Editing a nanobody against a pterin dehydratase

The target was 4a-hydroxytetrahydrobiopterin dehydratase from Myxococcia.

Target sequence: MSVSQLHVDHWARVSREGTAVLSRTFTFPDWKTALAFVNAAGAVADAQDHHPLVELTWGRVTLFVWTHDEGGVGPRDVALCHAINALSPA

Starting nanobody, numbered sequentially along the chain: QVQLQESGGGTVQPGGSLKLSCSAAPETDLIFYSVGWFRQAPGQEREFVAGIIWFSGKTYYADSVKGRFTISRDNAMNAVYLQMNSVKAEDTAVYYCAAARNVLKLRDPNYYDYWGQGTQVTVSS

Modelled complex:
Amino acid sequence: MSVSQLHVDHWARVSREGTAVLSRTFTFPDWKTALAFVNAAGAVADAQDHHPLVELTWGRVTLFVWTHDEGGVGPRDVALCHAINALSPA
Amino acid sequence: QVQLQESGGGTVQPGGSLKLSCSAAPETDLIFYSVGWFRQAPGQEREFVAGIIWFSGKTYYADSVKGRFTISRDNAMNAVYLQMNSVKAEDTAVYYCAAARNVLKLRDPNYYDYWGQGTQVTVSS
């Protein structure tokens, strides 16, 4: 089973500095709402002991998730992405 | 430090409606918080009723109130509301508003750091 078969709704598989990662960009009406999202996603990441790379700018957050010592995307990355997706309304 | 004030409690007939309010001081920025309603009847443990994650608007409900109660937020008033419809005798309790700086275990009262003083709701004929 290849790493390319691990995917999560709304997350794209992309290459970042030669490594396969899962990425999603979230948009918000302002800086403070985006920052509140980052704090919530951080709490989820801490609970799973697995952390994304976070790019935050005004009204926009891009997350990148991968497993460093596996050189790409694995099951823990998928689990984190699912938990982060759950912060949004159904 | 978050200071919460509940209001809107009172007596209501079965099948009736009541709206509870929970407000914070204007300087308290609730966008970083989740806000929940809990209730406690005499001799019972405090139970989760409804909750909202402020920044996203995502809501949660206890099964016992789903479809009857609605939680909402008002950014301008820095307040959270609980609209109680189709009330039943078992809804009689002191209702508490609570806030947590966290999105984990929002149904668990032990994960909320700040609590109001409570407002009594009595459902009686």
């Amino acid at each position: 089973m290849s790493v390319s078969q691990l995917h999560v709704d709304h997350w794209a598989r992309v290459s970042r500095e030669g490594t396969a990662v899962l990425s999603r960009t979230f948009t918000f009406p302002d800086w403070k709402t985006a920052l509140a999202f980052v704090n919530a996603a951080g709490a989820v990441a801490d609970a799973q002991d697995h952390h994304p790379l976070v790019e935050l700018t005004w009204g926009r957050v891009t997350l990148f998730v991968w497993t460093h010592d596996e050189g790409g995307v694995g099951p823990r990355d998928v689990a984190l992405c699912h938990a982060i997706n759950a912060l949004s309304p159904a | 430090q978050v200071q919460l004030q509940e209001s809107g409690g009172g007596t209501v007939q079965p099948g009736g409606s009541l709206k509870l309010s929970c407000s914070a001081a204007p300087e308290t920025d609730l966008i970083f918080y989740s806000v929940g309603w809990f209730r406690q009847a005499p001799g019972q443990e405090r139970e989760f009723v409804a909750g909202i994650i402020w920044f996203s608007g995502k809501t949660y409900y206890a099964d016992s109130v789903k479809g009857r109660f609605t939680i909402s937020r008002d950014n301008a008033m820095n307040a959270v509301y609980l609209q109680m419809n189709s009330v039943k005798a078992e809804d009689t309790a002191v209702y508490y508003c609570a806030a947590a700086r966290n999105v984990l275990k929002l149904r668990d009262p032990n994960y909320y750091d700040y609590w109001g003083q409570g407002t009594q709701v009595t459902v009686s004929s």

All structures and binding outcomes here were computational predictions, and none was measured.

The first step put tyrosine in place of the nanobody's Phe32, in CDR1, and isoleucine in place of Lys58, in CDR2. Phe32 had rested against the target's Lys32, Leu35 and Ala36, while Lys58 had hydrogen-bonded to the backbone of target Ala86 and Ser88 and touched Pro89. With these edits, the nanobody was predicted to bind worse than the starting design, which remained the template. No reliable pose emerged, so the added hydroxyl and the lost amine were both only suspects.

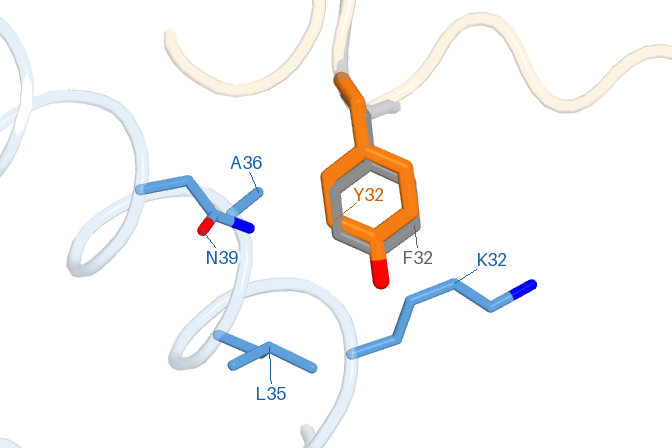
Tyrosine in place of Phe32 near target Lys32, Leu35, Ala36 and Asn39, with the old side chain gray, the new one orange and target residues blue. Each close-up shows one of several predicted models, with close polar atoms joined by dashes; only those that persist from model to model count as bonds in the text.

Next came methionine in place of Phe32 and lysine in place of Val103, a CDR3 residue that had leaned on the target's Ala40 and Leu87. Incorporating them reduced predicted affinity sharply, and the nanobody could not be placed with confidence. Losing a rigid ring or pushing a charge into a nonpolar patch could each have been responsible.

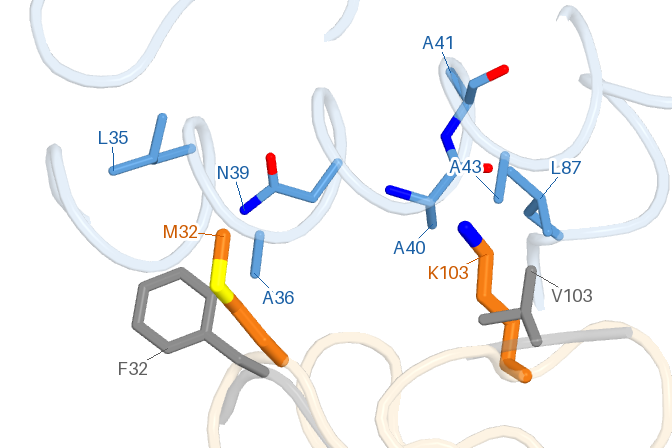
Methionine in place of Phe32 and lysine in place of Val103, laid onto the earlier pose, near target Leu35, Ala36, Ala40 and Leu87.

The third step modeled leucine in place of Ile31, which had touched target Lys32 and Thr33, and alanine in place of the hydrogen-bonding Lys58. Binding appeared essentially unaffected, and the template stayed. Leu31 traded Thr33 for Ala36, and Ala58 touched only Pro89. The nanobody's Phe32 and Ser56 picked up target Asn39 and Ser88, respectively, which may have offset the lost hydrogen bonds.

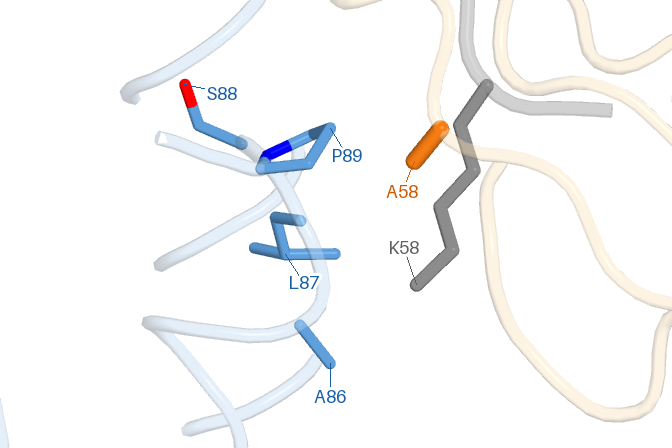
Alanine in place of Lys58 beside target Ala86, Leu87, Ser88 and Pro89.

Asparagine then went in place of Ser56, a CDR2 residue that had hydrogen-bonded to the backbone of target Leu87. On this edit alone, predicted binding improved, and the variant became the template. Asn56 kept the bond and also reached Pro89. The longer amide probably fitted more closely against the target's C-terminal tail while still satisfying its backbone.

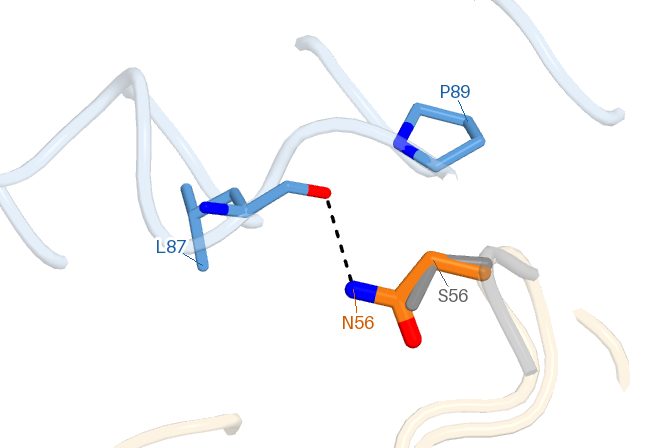
Asparagine in place of Ser56 beside target Leu87 and Pro89.

The fifth step put histidine in place of Ile31, the neighbor of target Lys32 and Thr33. The nanobody was expected to bind worse for it, and the edit was dropped. His31 touched only Lys32, and although Asp29 drew closer to that lysine, Asn56 lost Pro89. A flat, polar ring seemed to cover this part of the helix less well than an aliphatic chain.

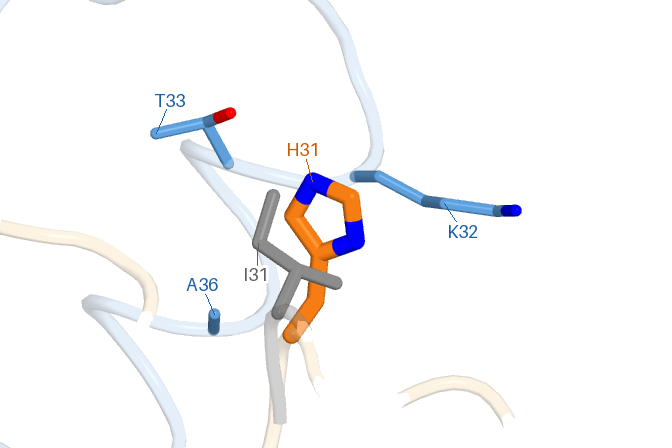
Histidine in place of Ile31 near target Lys32, Thr33 and Ala36.

Isoleucine in place of Phe32 followed, with glycine in place of Lys58, removing the ring on target Leu35 and Ala36 and the amine bonded to Ala86 and Ser88. Incorporating the pair cut predicted affinity heavily and left no trustworthy pose. Since alanine had been tolerated at 58, I suspected the missing ring, though glycine could also have loosened CDR2.

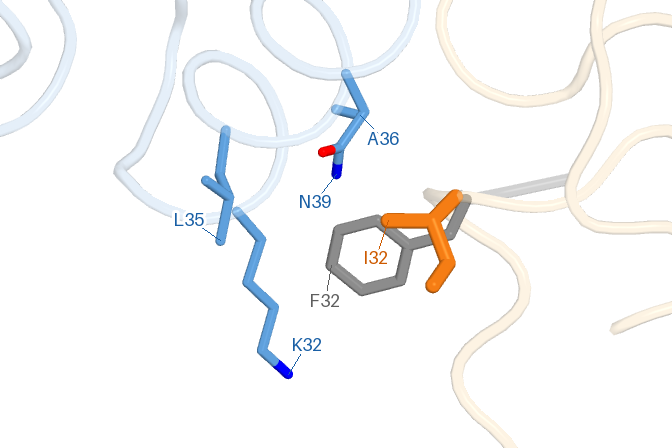
Isoleucine in place of Phe32 near target Lys32, Leu35, Ala36 and Asn39.

The seventh step modeled phenylalanine in place of Val103, against target Ala40 and Leu87. It appeared to leave binding about the same and was not kept. The ring held both contacts. Elsewhere, the nanobody's Ile31 gained Ala36 and its Phe32 gained Asn39, including a backbone hydrogen bond, while Lys58 lost its bond to Ser88. The site apparently had room for a ring but no need of one.

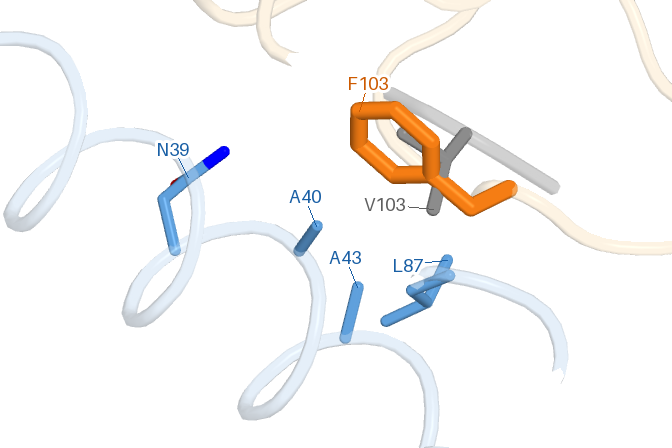
Phenylalanine in place of Val103 near target Asn39, Ala40, Ala43 and Leu87.

Histidine in place of Phe32, on target Leu35 and Ala36, was then combined with glycine in place of Leu104, a CDR3 residue that only grazed target Ala43, Val44 and Ala47 in this template. Here predicted binding suffered badly, with no dependable pose to inspect. Both edits removed hydrophobic surface facing the helix, a plausible cause that could not be assigned to either alone.

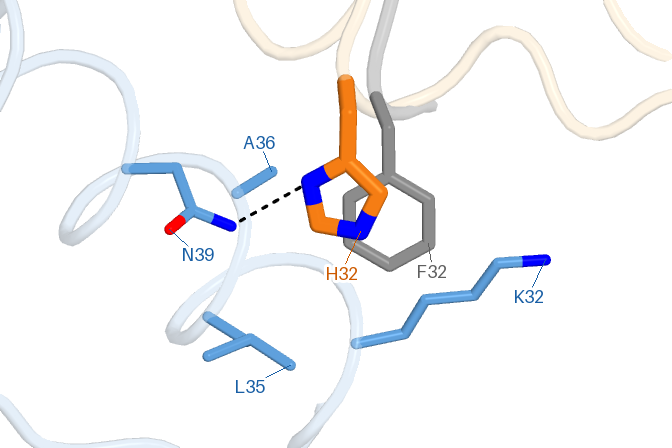
Histidine in place of Phe32 near target Lys32, Leu35, Ala36 and Asn39.

The ninth step put proline in place of Val103, next to target Ala40 and Leu87. The nanobody was predicted to bind about equally well, and the template was unchanged. Proline kept both contacts, and the neighboring Asn102 settled against target Ala43. Reaching both partners with a nonpolar side chain seemed to matter more than its exact shape.

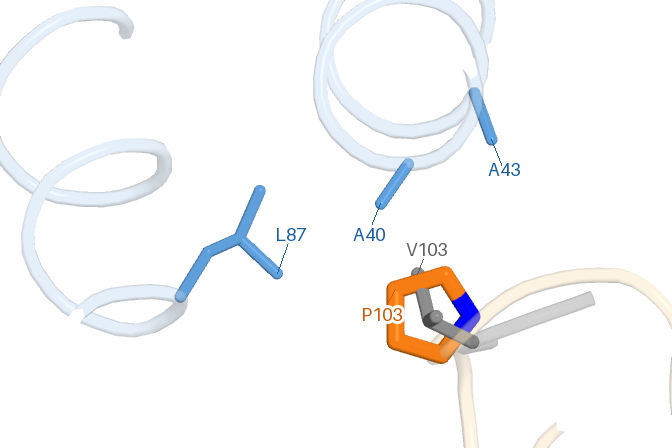
Proline in place of Val103 near target Ala40, Ala43 and Leu87.

Lysine was next tried in place of Leu104, with its light hold on target Ala43, Val44 and Ala47. Incorporating it lowered predicted affinity. Lys104 lay against Ala47 alone. These nonpolar side chains offered no partner for a charge, which likely explained why even a loosely seated leucine was preferred.

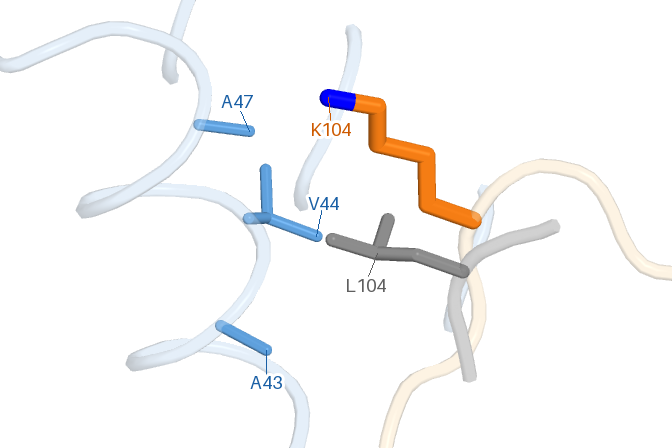
Lysine in place of Leu104 near target Ala43, Val44 and Ala47.

The eleventh step modeled threonine in place of Lys58, which had bonded to target Ala86 and Ser88, and glycine in place of the lightly touching Leu104. This appeared to impair binding. Neither new residue kept a lasting contact and Asn56 lost Pro89, losses that small gains at the nanobody's Asp29 and Asn102 evidently did not cover. Still, a pose survived with Gly104, hinting that His32 had contributed to the larger drop in step eight.

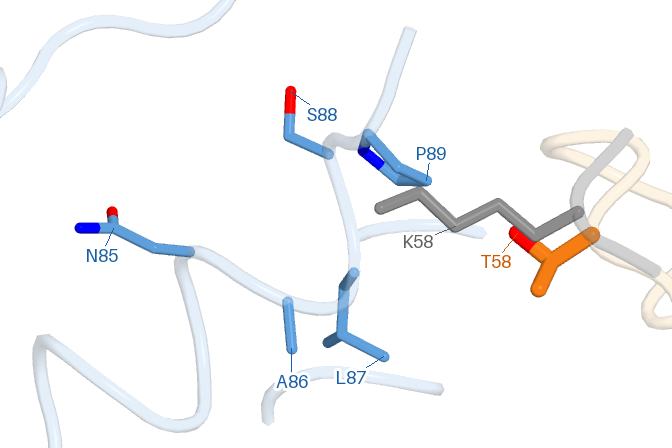
Threonine in place of Lys58 beside target Ala86, Leu87, Ser88 and Pro89.

Then came tryptophan in place of Phe32, on target Lys32, Leu35 and Ala36, and tyrosine in place of Asn102, which had just brushed target Ala43. With this pair, predicted binding suffered. Both new rings kept their predecessors' partners, and Lys58 lost its bond to Ser88. That bond had gone without penalty in step seven, so the contacts did not really explain the result.

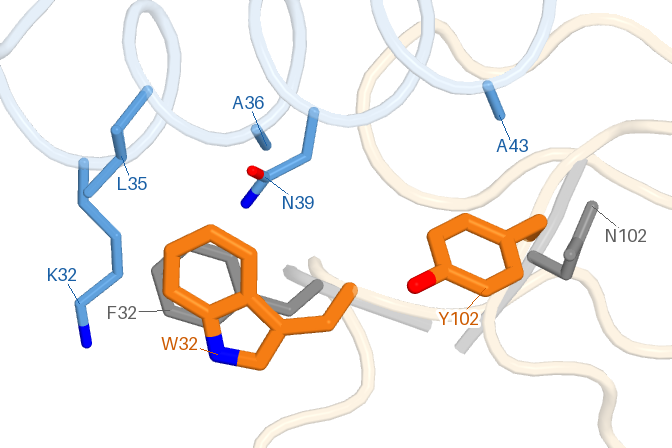
Tryptophan in place of Phe32 and tyrosine in place of Asn102 near target Lys32, Leu35, Ala36, Asn39 and Ala43.

The thirteenth step again put tryptophan in place of Phe32, now with leucine in place of Val103, which had bridged target Ala40 and Leu87. The nanobody was expected to bind worse. Trp32 retained the phenylalanine's contacts, but Leu103 missed Leu87, and Lys58 again let go of Ser88. Tryptophan, common to both steps, may have been too bulky, although it was never tested alone.

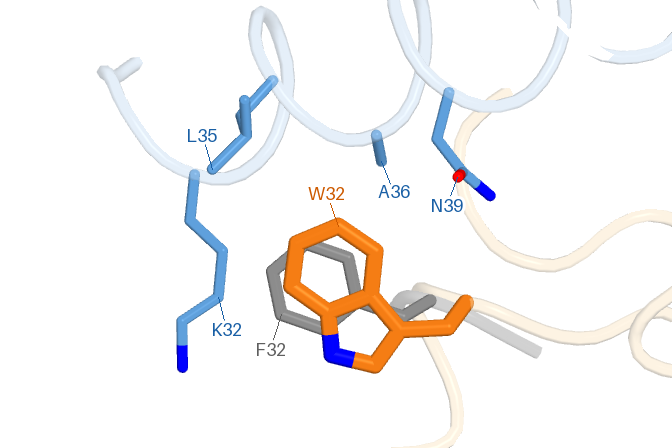
Tryptophan in place of Phe32 near target Lys32, Leu35, Ala36 and Asn39.

Leucine in place of Val103 was also paired with isoleucine in place of Phe55, whose CDR2 ring had lain over target Ala36, Phe37 and Ala40. Incorporating these greatly reduced predicted affinity, and no convincing pose remained. Leu103 had allowed a pose in the previous step, so suspicion fell on Ile55, which probably could not fill the space above the small alanines as a ring did.

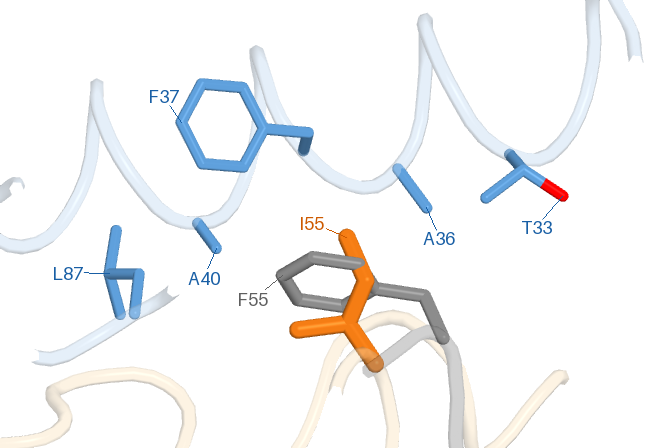
Isoleucine in place of Phe55 near target Ala36, Phe37, Ala40 and Leu87.

The fifteenth step modeled arginine in place of Lys58, the partner of the target's Ala86 and Ser88 backbone, and glutamine in place of Arg101, a CDR3 residue with no persistent contact. The pair appeared to enhance binding, and both entered the template. Arg58 kept the hydrogen bonds and reached Ala90, while Asn56 lost Pro89 and Gln101 stayed clear of the target. A guanidinium suits the exposed carbonyls at a helix end, making arginine the likelier contributor, but the edits were not separated.

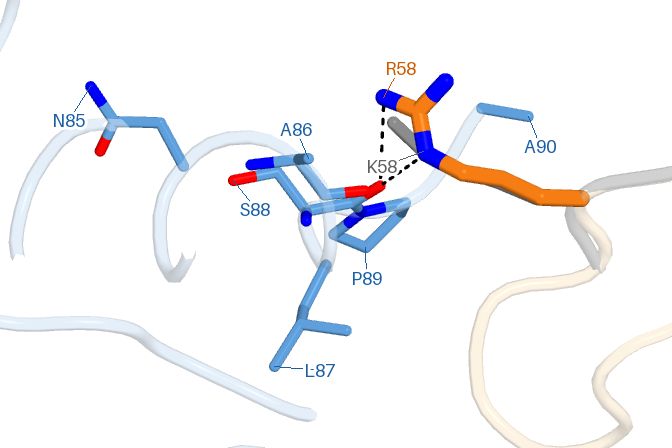
Arginine in place of Lys58 beside target Ala86, Ser88, Pro89 and Ala90.

Alanine then went in place of Arg58, with its hold on target Ala86, Ser88 and Ala90, and aspartate in place of Tyr111, which had no regular contact. For these edits, predicted binding declined. Neither new residue engaged the target, and Val103 lost Leu87 as Leu104 closed on Ala43 and Val44. Alanine had been tolerated in step three, so either arginine offered more than lysine, the accompanying leucine had compensated then, or Asp111 carried its own cost.

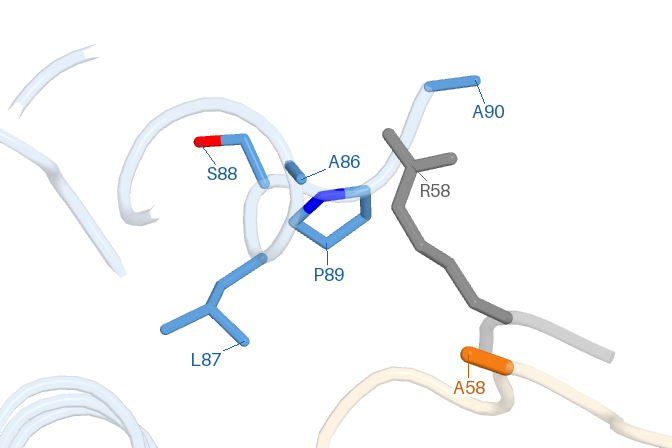
Alanine in place of Arg58 beside target Ala86, Ser88, Pro89 and Ala90.

The seventeenth step put valine in place of Ile31, on target Lys32 and Thr33, and tyrosine in place of Arg58, at the target's tail. The nanobody was predicted to bind far worse. Val31 reached only Lys32, and Tyr58 found no stable contact. Weakening both edges of the interface together probably accounted for the size of the drop.

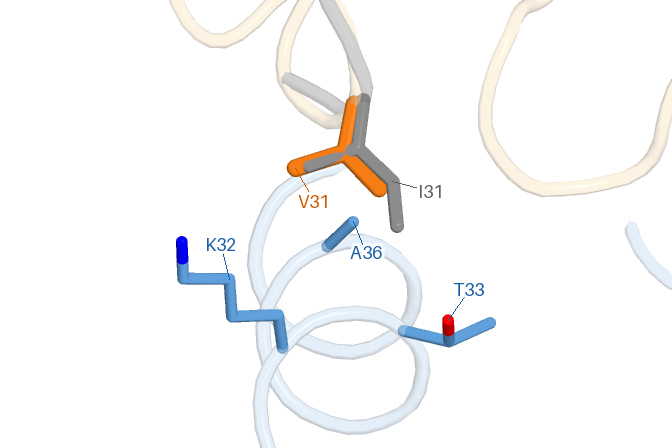
Valine in place of Ile31 near target Lys32, Thr33 and Ala36.

Leucine in place of Ile31, again beside target Lys32 and Thr33, came next with leucine in place of Asn56. In this template Asn56 had bonded to the backbone of target Leu87 and, through its own backbone, to that of Ala90. Incorporating the leucines reduced predicted affinity steeply. Leu31 touched Lys32 and Ala36, as it had without evident harm in step three. Leu56 touched Leu87 but made neither bond, and Arg58 lost Ala90, pointing to the missing amide as the likely cause.

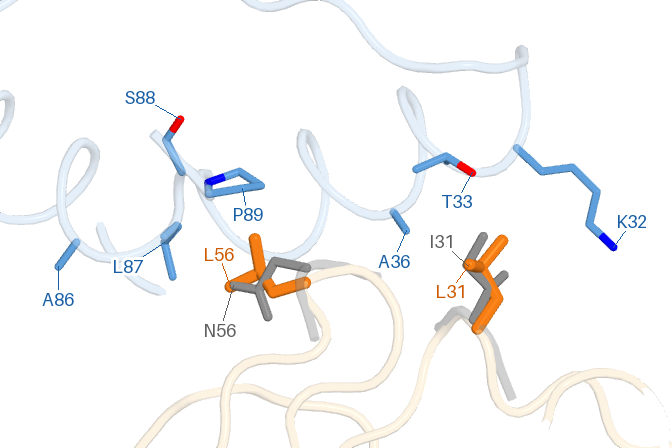
Leucine in place of both Asn56 and Ile31 near target Lys32, Thr33, Ala36, Leu87 and Pro89.

The nineteenth step modeled glutamate in place of Asp29, a CDR1 residue salt-bridged to target Lys32, and methionine in place of Tyr112, which had no sustained contact. This appeared to enhance binding, and both edits were kept. Glu29 preserved the salt bridge and also lay along the lysine, perhaps thanks to its extra methylene. Leu104 settled onto Ala43 and Val44, while Val103 lost Leu87. Met112 remained off the target, though an indirect effect on CDR3 could not be excluded.

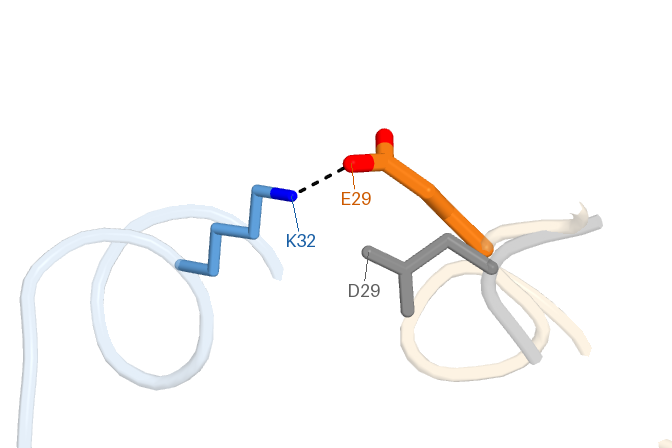
Glutamate in place of Asp29 beside target Lys32.

That variant was the best overall, carrying Glu29, Asn56, Arg58, Gln101 and Met112. It had a confidently modeled interface and was predicted to bind far better than the starting nanobody.

Final sequence: QVQLQESGGGTVQPGGSLKLSCSAAPETELIFYSVGWFRQAPGQEREFVAGIIWFNGRTYYADSVKGRFTISRDNAMNAVYLQMNSVKAEDTAVYYCAAAQNVLKLRDPNYMDYWGQGTQVTVSS

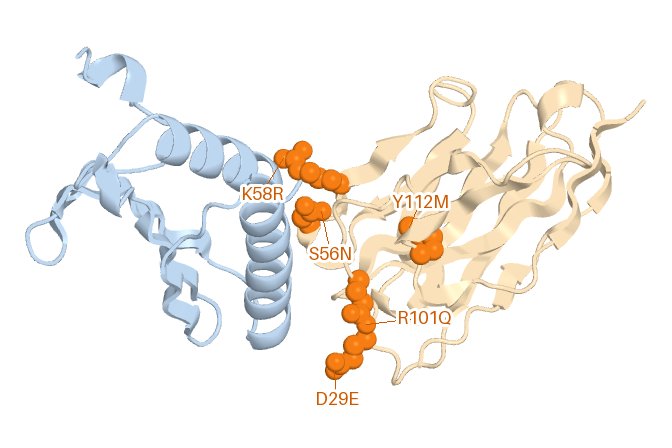
The whole final complex, with the target pale blue, the nanobody pale orange and side chains that differ from the start as orange spheres.

The predictions favored a nonpolar cover for the target's helix from Lys32 to Ala47. At its center were the nanobody's Phe32, over Leu35 and Ala36, and Phe55, over Ala36, Phe37 and Ala40. Every variant replacing either ring fared worse, though always alongside another edit. Around them, the models preferred isoleucine or leucine at 31, valine, proline or phenylalanine at 103 against Ala40, and leucine at 104 near Ala43 and Val44.

At the edges, the predictions favored polar side chains with reach: glutamate at 29 for the target's Lys32, and asparagine at 56 and arginine at 58 for its backbone from Ala86 to Ala90. Of the gains, only that of Asn56 was isolated. The models argued against charges at 103 and 104, histidine at 31, leucine at 56, and giving up arginine's hydrogen bonds at 58.